Side chains at the interface of a minibinder and a zebrafish CS domain

The binder covers a stretch of β-strands and neighbouring loops where aromatic and positively charged side chains lie close together. This surface belongs to the CS domain of very-long-chain (3R)-3-hydroxyacyl-CoA dehydratase from Danio rerio. Every structure and binding outcome here is computed, not measured.

Target sequence: ALTPHVYWAQRHGEIYLRVEISDAQDLSIGVEENILQFRGQGHGAKGENEYEFSLEFLKPVKPEVKHKSTQRQVNITVRKQEEVWWNRLT

Starting minibinder, 87 residues: GKRVFVEVEDEGYDVDAYIYDEEPDSDGYYYYLVNLFDKNGNVVETKIVRARLISQKDNRAFEGVITLPDGRRIPLLIFENTSRVLE

The two are predicted to dock like this:
């Protein structure tokens, strides 16, 4: 599996990730113990492939993960446990 | 203009946005060109959205409002100077 391009942004209470895979299929996205794990099949930076990544958040997050997949990208939202601004994602 | 990170909190739509003016107006509002997409990737609307800076740190955050095709007015979240996490 290959590593996709991923971008992030935040609000005081949420983390947003943009995973640059279009038409993603067979998505597996979850958070356990502040580690987000992602796997999916689709079109990314290296063409049609299986893509995966994991990352450990800098500070505690809630385990509930919202995501949506479009023909353009996969958007992920995770809520922070403490509503504070982070200096970095990991 | 330069592409920025943007999000609309609605499961039926996606967005992208680009800087429209590089400087804010005299009232402190910034302007972005916004494309609204349905889940199939079709552009359903293109408009200029004004936004106000709501936070300044490593990625500047702005908030505007977008009217969805069903008439709902919801926040549009815009972030400049976002960092790539991987690769």
């Amino acid at each position: 599996a290959l590593t996709p391009h991923v971008y992030w942004a935040q609000r005081h209470g949420e983390i947003y990730l943009r995973v640059e895979i279009s038409d993603a299929q067979d998505l597996s996205i979850g958070v356990e113990e502040n580690i987000l794990q992602f796997r999916g099949q689709g079109h990314g930076a290296k063409g049609e492939n299986e893509y995966e990544f994991s990352l450990e958040f800098l500070k505690p997050v809630k385990p509930e993960v919202k995501h949506k997949s479009t023909q353009r990208q996969v958007n992920i939202t995770v809520r922070k446990q403490e509503e504070v601004w982070w200096n970095r994602l990991t | 203009g330069k592409r920025v990170f943007v999000e609309v909190e609605d499961e039926g739509y996606d967005v992208d946005a680009y800087i429209y003016d590089e400087e804010p107006d005299s009232d402190g509002y910034y302007y972005y060109l916004v494309n609204l997409f349905d889940k199939n990737g079709n552009v359903v609307e293109t408009k200029i959205v004004r936004a106000r800076l709501i936070s300044q740190k490593d990625n500047r955050a702005f908030e505007g409002v977008i009217t969805l095709p069903d008439g709902r007015r919801i926040p549009l979240l815009i972030f400049e100077n976002t960092s790539r996490v991987l690769e």

Each candidate is made from and compared with the baseline, the best design so far. Residues belong to the binder unless marked as the target's.

Q: Strand residue D14 hydrogen-bonds to target T70 and N75 and forms a salt bridge with target R72, while loop residue T82 grazes target W8 and A9. Is complex formation favoured or disfavoured by D14S with T82A?

A: Disfavoured, in the prediction, so the baseline stands. No reliable bound arrangement emerges. Losing the salt bridge is a plausible cause, but the two substitutions cannot be separated.

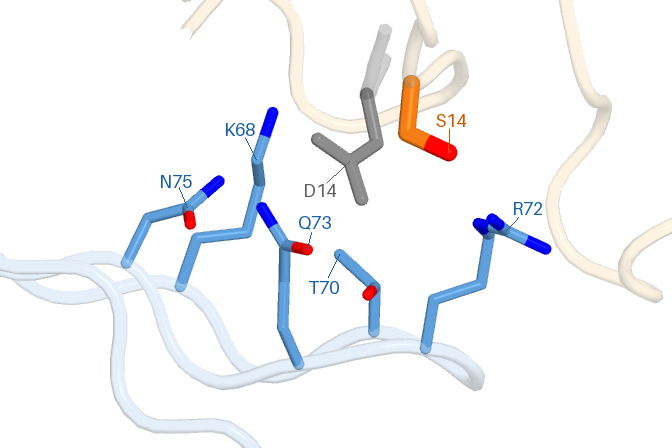
D14S, with the old side chain gray, the new one orange, and target residues including T70, R72 and N75 blue. These views use one predicted model apiece and draw its polar contacts as dashes; the text counts only contacts that most of the models share.

Q: Loop residue L86 rests against target T3, V6 and F53. Is the L86K candidate going to bind worse?

A: No, about equally, as modelled, and it is not kept. Lysine finds no lasting partner, but E87 now leans on target T3, which may offset the lost packing.

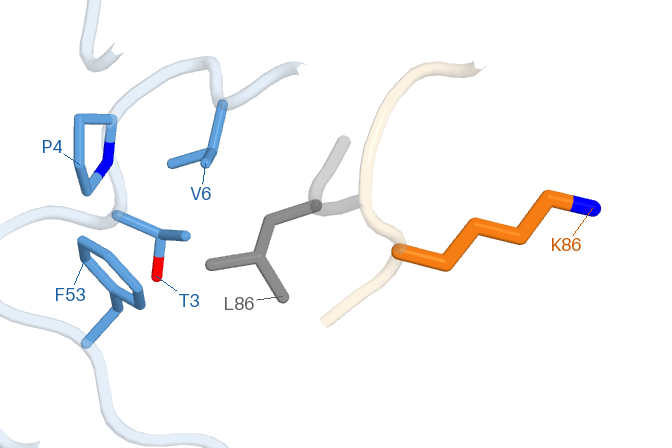
L86K beside target T3, V6 and F53.

Q: E7, in the first strand, lies against target Y16 and pairs with the charge of target K68. Is binding diminished in the E7V candidate?

A: No; predicted binding is enhanced, and E7V enters the baseline. Valine still touches target Y16, although the salt bridge goes, as does V8's backbone hydrogen bond to target K68. A nonpolar, strand-favouring residue probably suits this spot beside an aromatic ring.

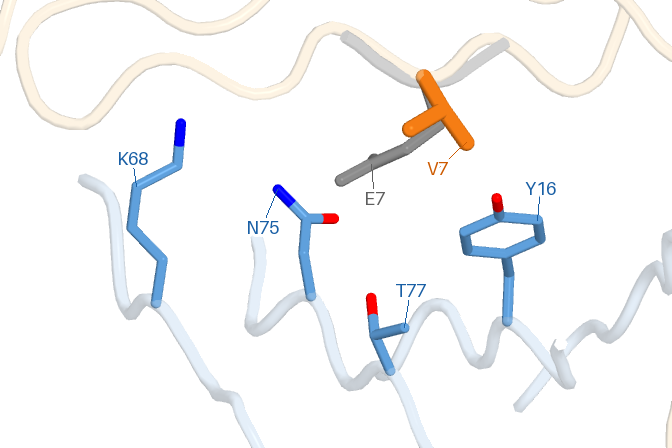
E7V near target Y16 and K68.

Q: Loop residue D58 hydrogen-bonds to target Q10. Could D58T give the binder a tighter hold?

A: No, the computed hold stays similar, and D58 remains. Threonine preserves the bond and adds contact with target N87, apparently too little to matter.

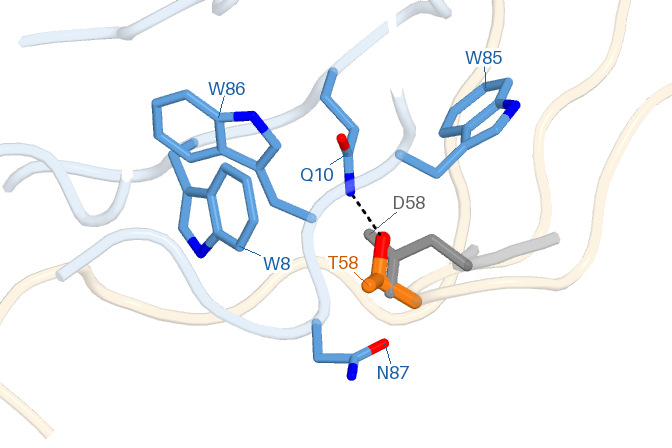
D58T near target Q10 and N87.

Q: F37, in the third strand, sits against target R72. Could F37W cost the binder some of its grip?

A: No, the modelled grip stays as before, as does the baseline. Tryptophan meets the same arginine, which gains a salt bridge with D14 and a hydrogen bond with V15's backbone. Either ring seems an adequate partner.

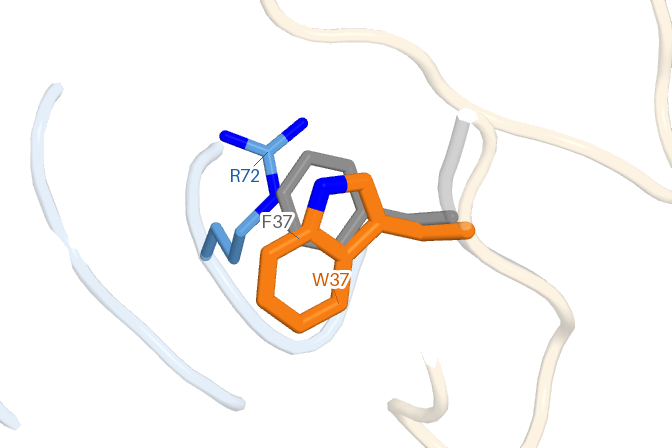
F37W beside target R72.

Q: F5, in the first strand, nestles among target Y7, W8, A9, Y16, L17 and R18. Would F5V make the binder better?

A: Probably not; it looks far worse and is dropped. The prediction yields no trustworthy placement of the binder. Valine is likely too small to fill the space the ring occupies.

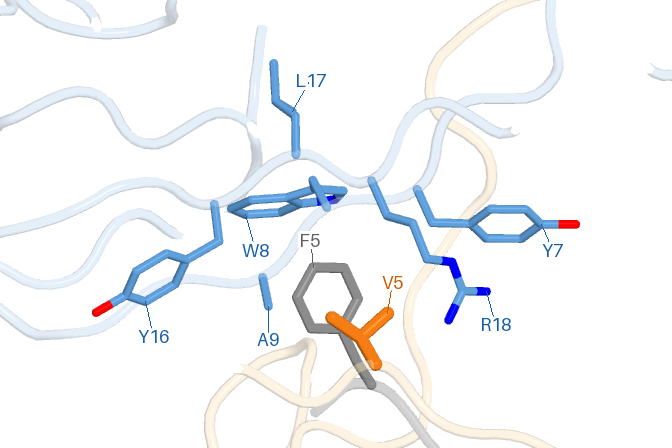
F5V among target Y7, W8, A9, Y16, L17 and R18.

Q: Strand residue S55 only brushes target W85, and D58 hydrogen-bonds to target Q10. Is complex formation favoured or disfavoured by S55E with D58P?

A: Favoured, by prediction, and both join the baseline. E55 lies against target R11 and W85, forming a salt bridge with the arginine. P58 rests on target Q10 and W85, and N59 gains contacts with target A9 and Q10. Charge pairing and a stiffer loop could each help, but neither is tested alone.

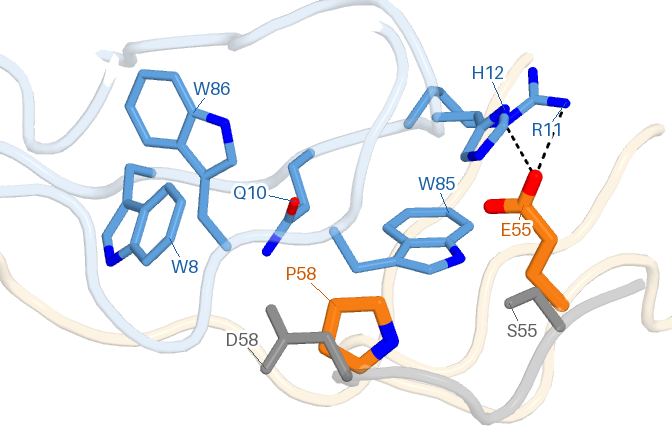
S55E and D58P near target Q10, R11 and W85.

Q: Loop residue R3 hydrogen-bonds to target Q73 but sits near the like charges of target R18 and R72. Is the R3N candidate going to bind worse?

A: No, it is expected to bind about equally, and R3 stays. Asparagine just grazes target R18. Relief from repulsion may balance the lost hydrogen bond.

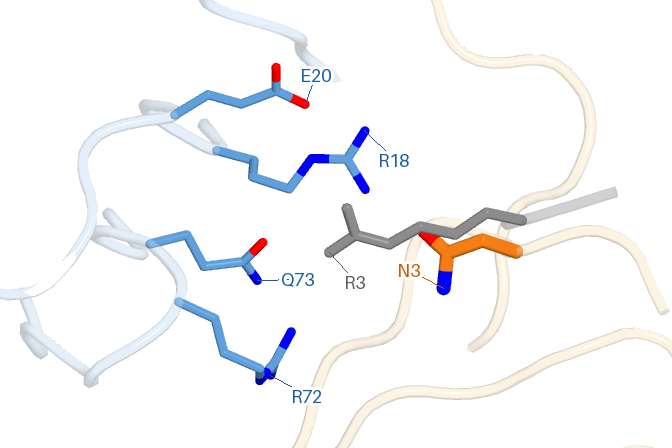
R3N near target R18, R72 and Q73.

Q: R3I replaces that same arginine, bonded to target Q73, with a nonpolar side chain. Is binding diminished in this candidate?

A: Yes, diminished in the model, so R3 stays again. Isoleucine scarcely reaches target R72, and F79 loses contact with target Q10. Since asparagine is tolerated, the position may prefer polar residues.

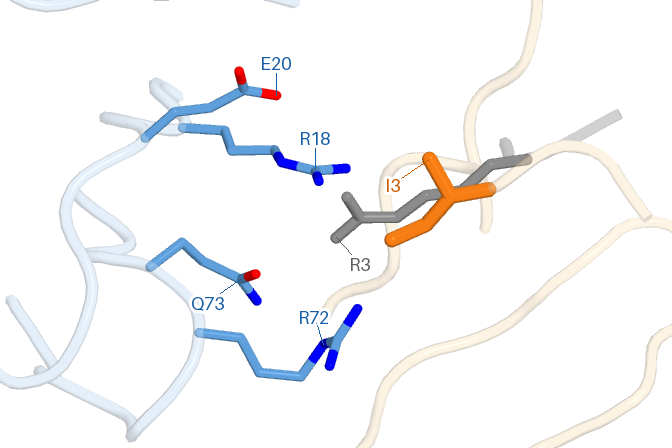
R3I near target R18, E20, R72 and Q73.

Q: V4, in the first strand, makes only glancing contact with target R18. Could V4L give the binder a tighter hold?

A: Yes, a tighter hold is predicted, and V4L is carried forward. Leucine hardly touches target R18 either, and F79 loses contact with target Q10. The contacts do not explain the gain.

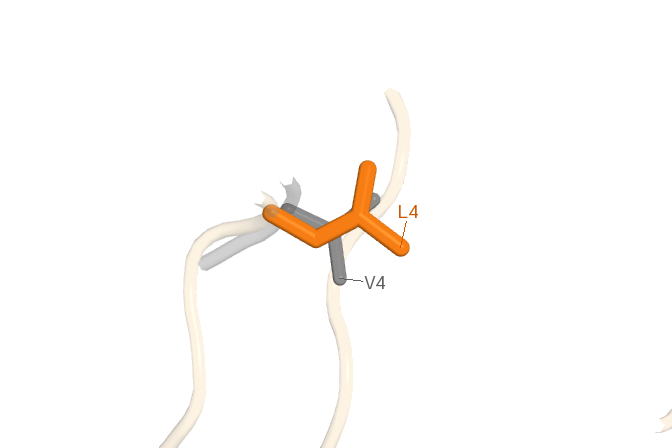
V4L, with no target residue close enough to be drawn.

Q: F5 fills its site between target Y7, W8, A9, Y16, L17 and R18, while loop residue N40 makes a backbone hydrogen bond to target Q71. Could F5Y with N40H cost the binder some grip?

A: Yes, the computed grip loosens greatly, and neither is kept. H40 retains the backbone bond. Y5 hydrogen-bonds to the backbone of target L17 but leaves target W8 and A9. That suggests tyrosine is responsible, though this pair cannot establish it.

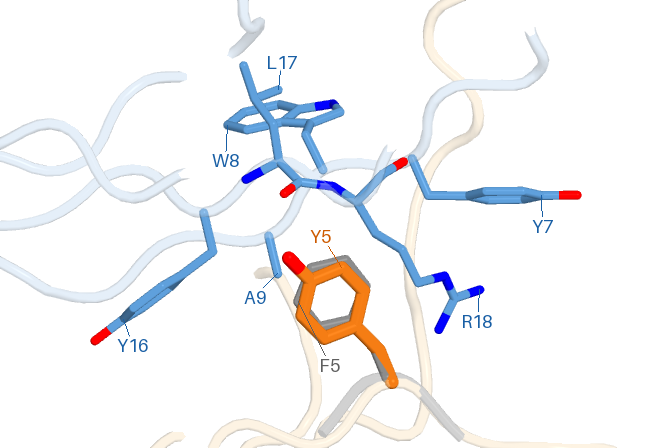
F5Y among target Y7, W8, A9, Y16, L17 and R18.

Q: Would F5Y alone, changing the ring in that site while leaving N40 intact, make the binder better?

A: Probably not; it too looks far worse in the prediction, and F5 stays. Tyrosine again bonds to the backbone of target L17, now losing target Y7, W8 and A9. F5Y therefore suffices for a large loss, probably because accommodating the hydroxyl displaces the ring.

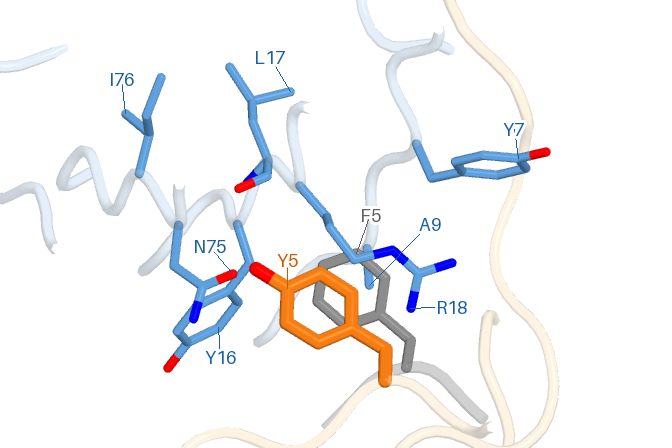
F5Y near target Y7, A9, Y16, L17 and R18.

Q: V15, in the second strand, hydrogen-bonds through its backbone to target R72. Is complex formation favoured or disfavoured by V15A?

A: Favoured, as computed, and V15A enters the baseline. Alanine only skims target R72, but D14 now packs against that arginine. V8 regains its backbone bond to target K68, and R3 trades target Q73 for a salt bridge with target E20. The smaller side chain may let the surrounding interface settle.

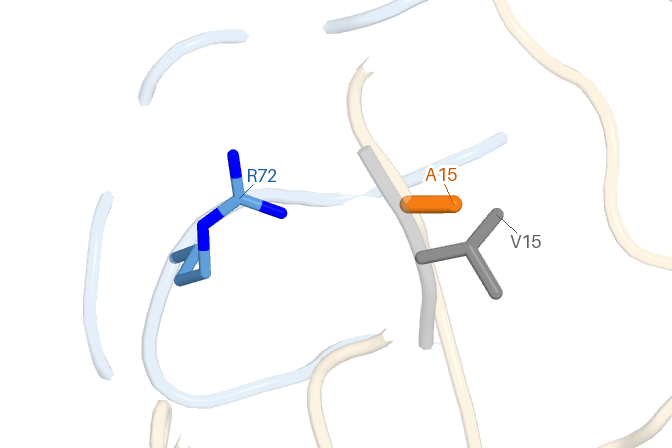
V15A beside target R72.

Q: D14 now touches target T70, R72 and Q73, with a hydrogen bond to the threonine and a salt bridge to the arginine. Is the D14L candidate going to bind worse?

A: Yes, far worse by prediction, so D14 remains. Leucine lies against target K68, S69, T70 and N75, but target R72 loses its salt bridges to both D14 and D16. Nonpolar packing apparently cannot replace this polar network, in keeping with the earlier candidate carrying D14S.

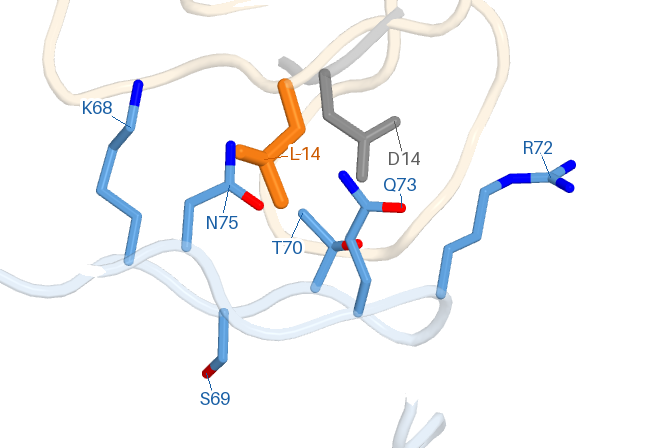
D14L near target K68, T70, R72 and N75.

Q: Strand residue L77 leans on target R11 and Y16. Loop residue R84 lies along target H5 and Y7, hydrogen-bonding to the histidine. Is binding diminished by L77A with R84V?

A: Yes, modelled binding is diminished, and the baseline stands. A77 hardly reaches target R11, and V84 keeps only target Y7. Target R11 also switches its salt bridge from E55 to E63. Either shortened side chain could account for the loss.

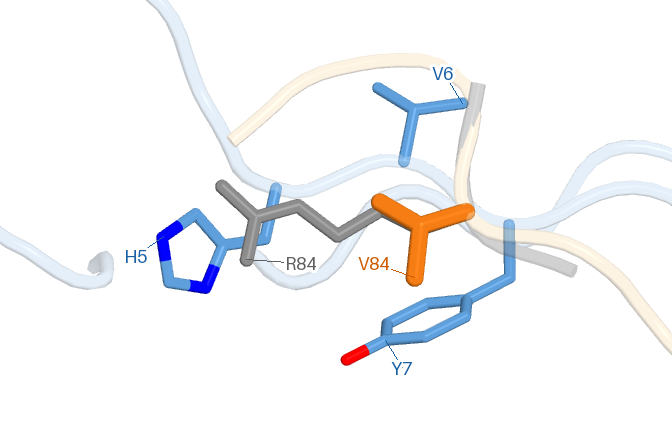
R84V beside target H5, V6 and Y7.

Q: Loop residue E9 has no steady partner, while strand residue F79 covers target A9, R11 and Y16. Could E9D with F79V give the binder a tighter hold?

A: Yes, the predicted hold is tighter, and both are kept. D9 forms a salt bridge with target R11, V79 touches only target A9, and E55 moves from target R11 to target Q10. Removing the ring may let the arginine meet the aspartate, though the separate contributions are unknown.

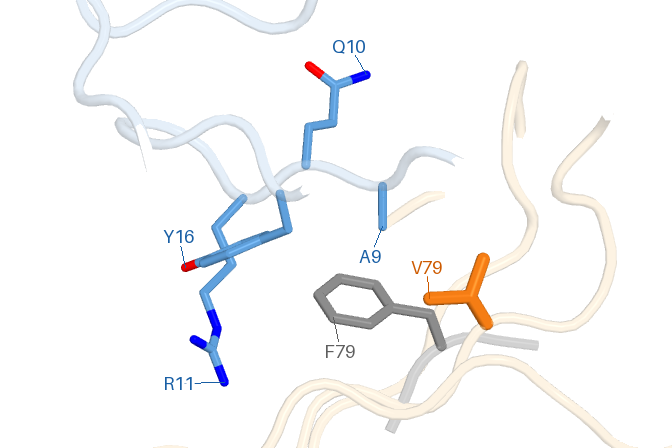
F79V near target A9, R11 and Y16.

Q: D9 pairs with the charge of target R11. Could D9Q cost the binder some of its grip?

A: Yes, the modelled grip loosens greatly, and D9 stays. Glutamine makes no persistent contact, E55 swings back to target R11, and F5 loses target Y7. The aspartate's salt bridge appears important in this baseline.

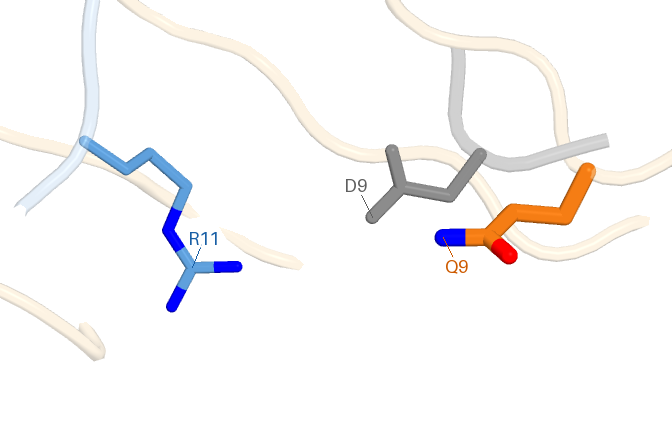
D9Q beside target R11.

The best design overall carries V4L, E7V, E9D, V15A, S55E, D58P and F79V. It is predicted to be far better than the start, with a confidently modelled interface.

Final sequence: GKRLFVVVDDEGYDADAYIYDEEPDSDGYYYYLVNLFDKNGNVVETKIVRARLIEQKPNRAFEGVITLPDGRRIPLLIVENTSRVLE

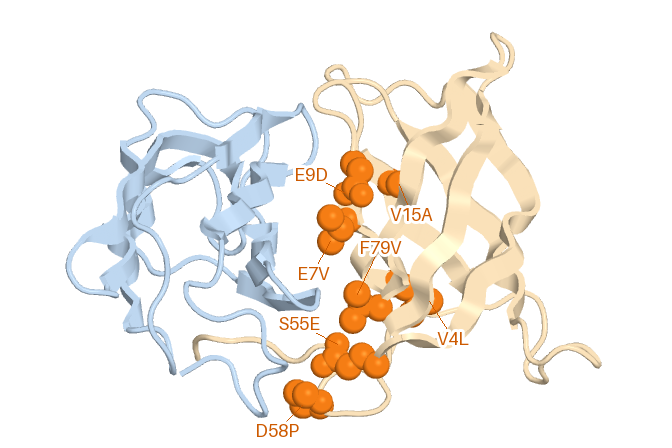
The final complex, with the target pale blue, the binder pale orange and side chains that differ from the start as orange spheres.

The predictions favour a nonpolar centre flanked by acids that meet the target's arginines. At the centre, they prefer phenylalanine at binder position 5, against target Y7, W8, A9, Y16 and R18, and valine at position 7, beside target Y16. Around it, D14 and D16 pair with target R72, and D9, introduced together with V79, pairs with target R11. E55 and P58 are favoured as a pair near target Q10 and W85, while L4 and A15 seem to help indirectly.

The predictions disfavour shrinking F5 to valine or giving it a hydroxyl, replacing D9 or D14 with neutral residues, placing isoleucine at position 3, and shortening L77 and R84 together. Positions 37 and 86 appear more forgiving, though each is judged on a single substitution.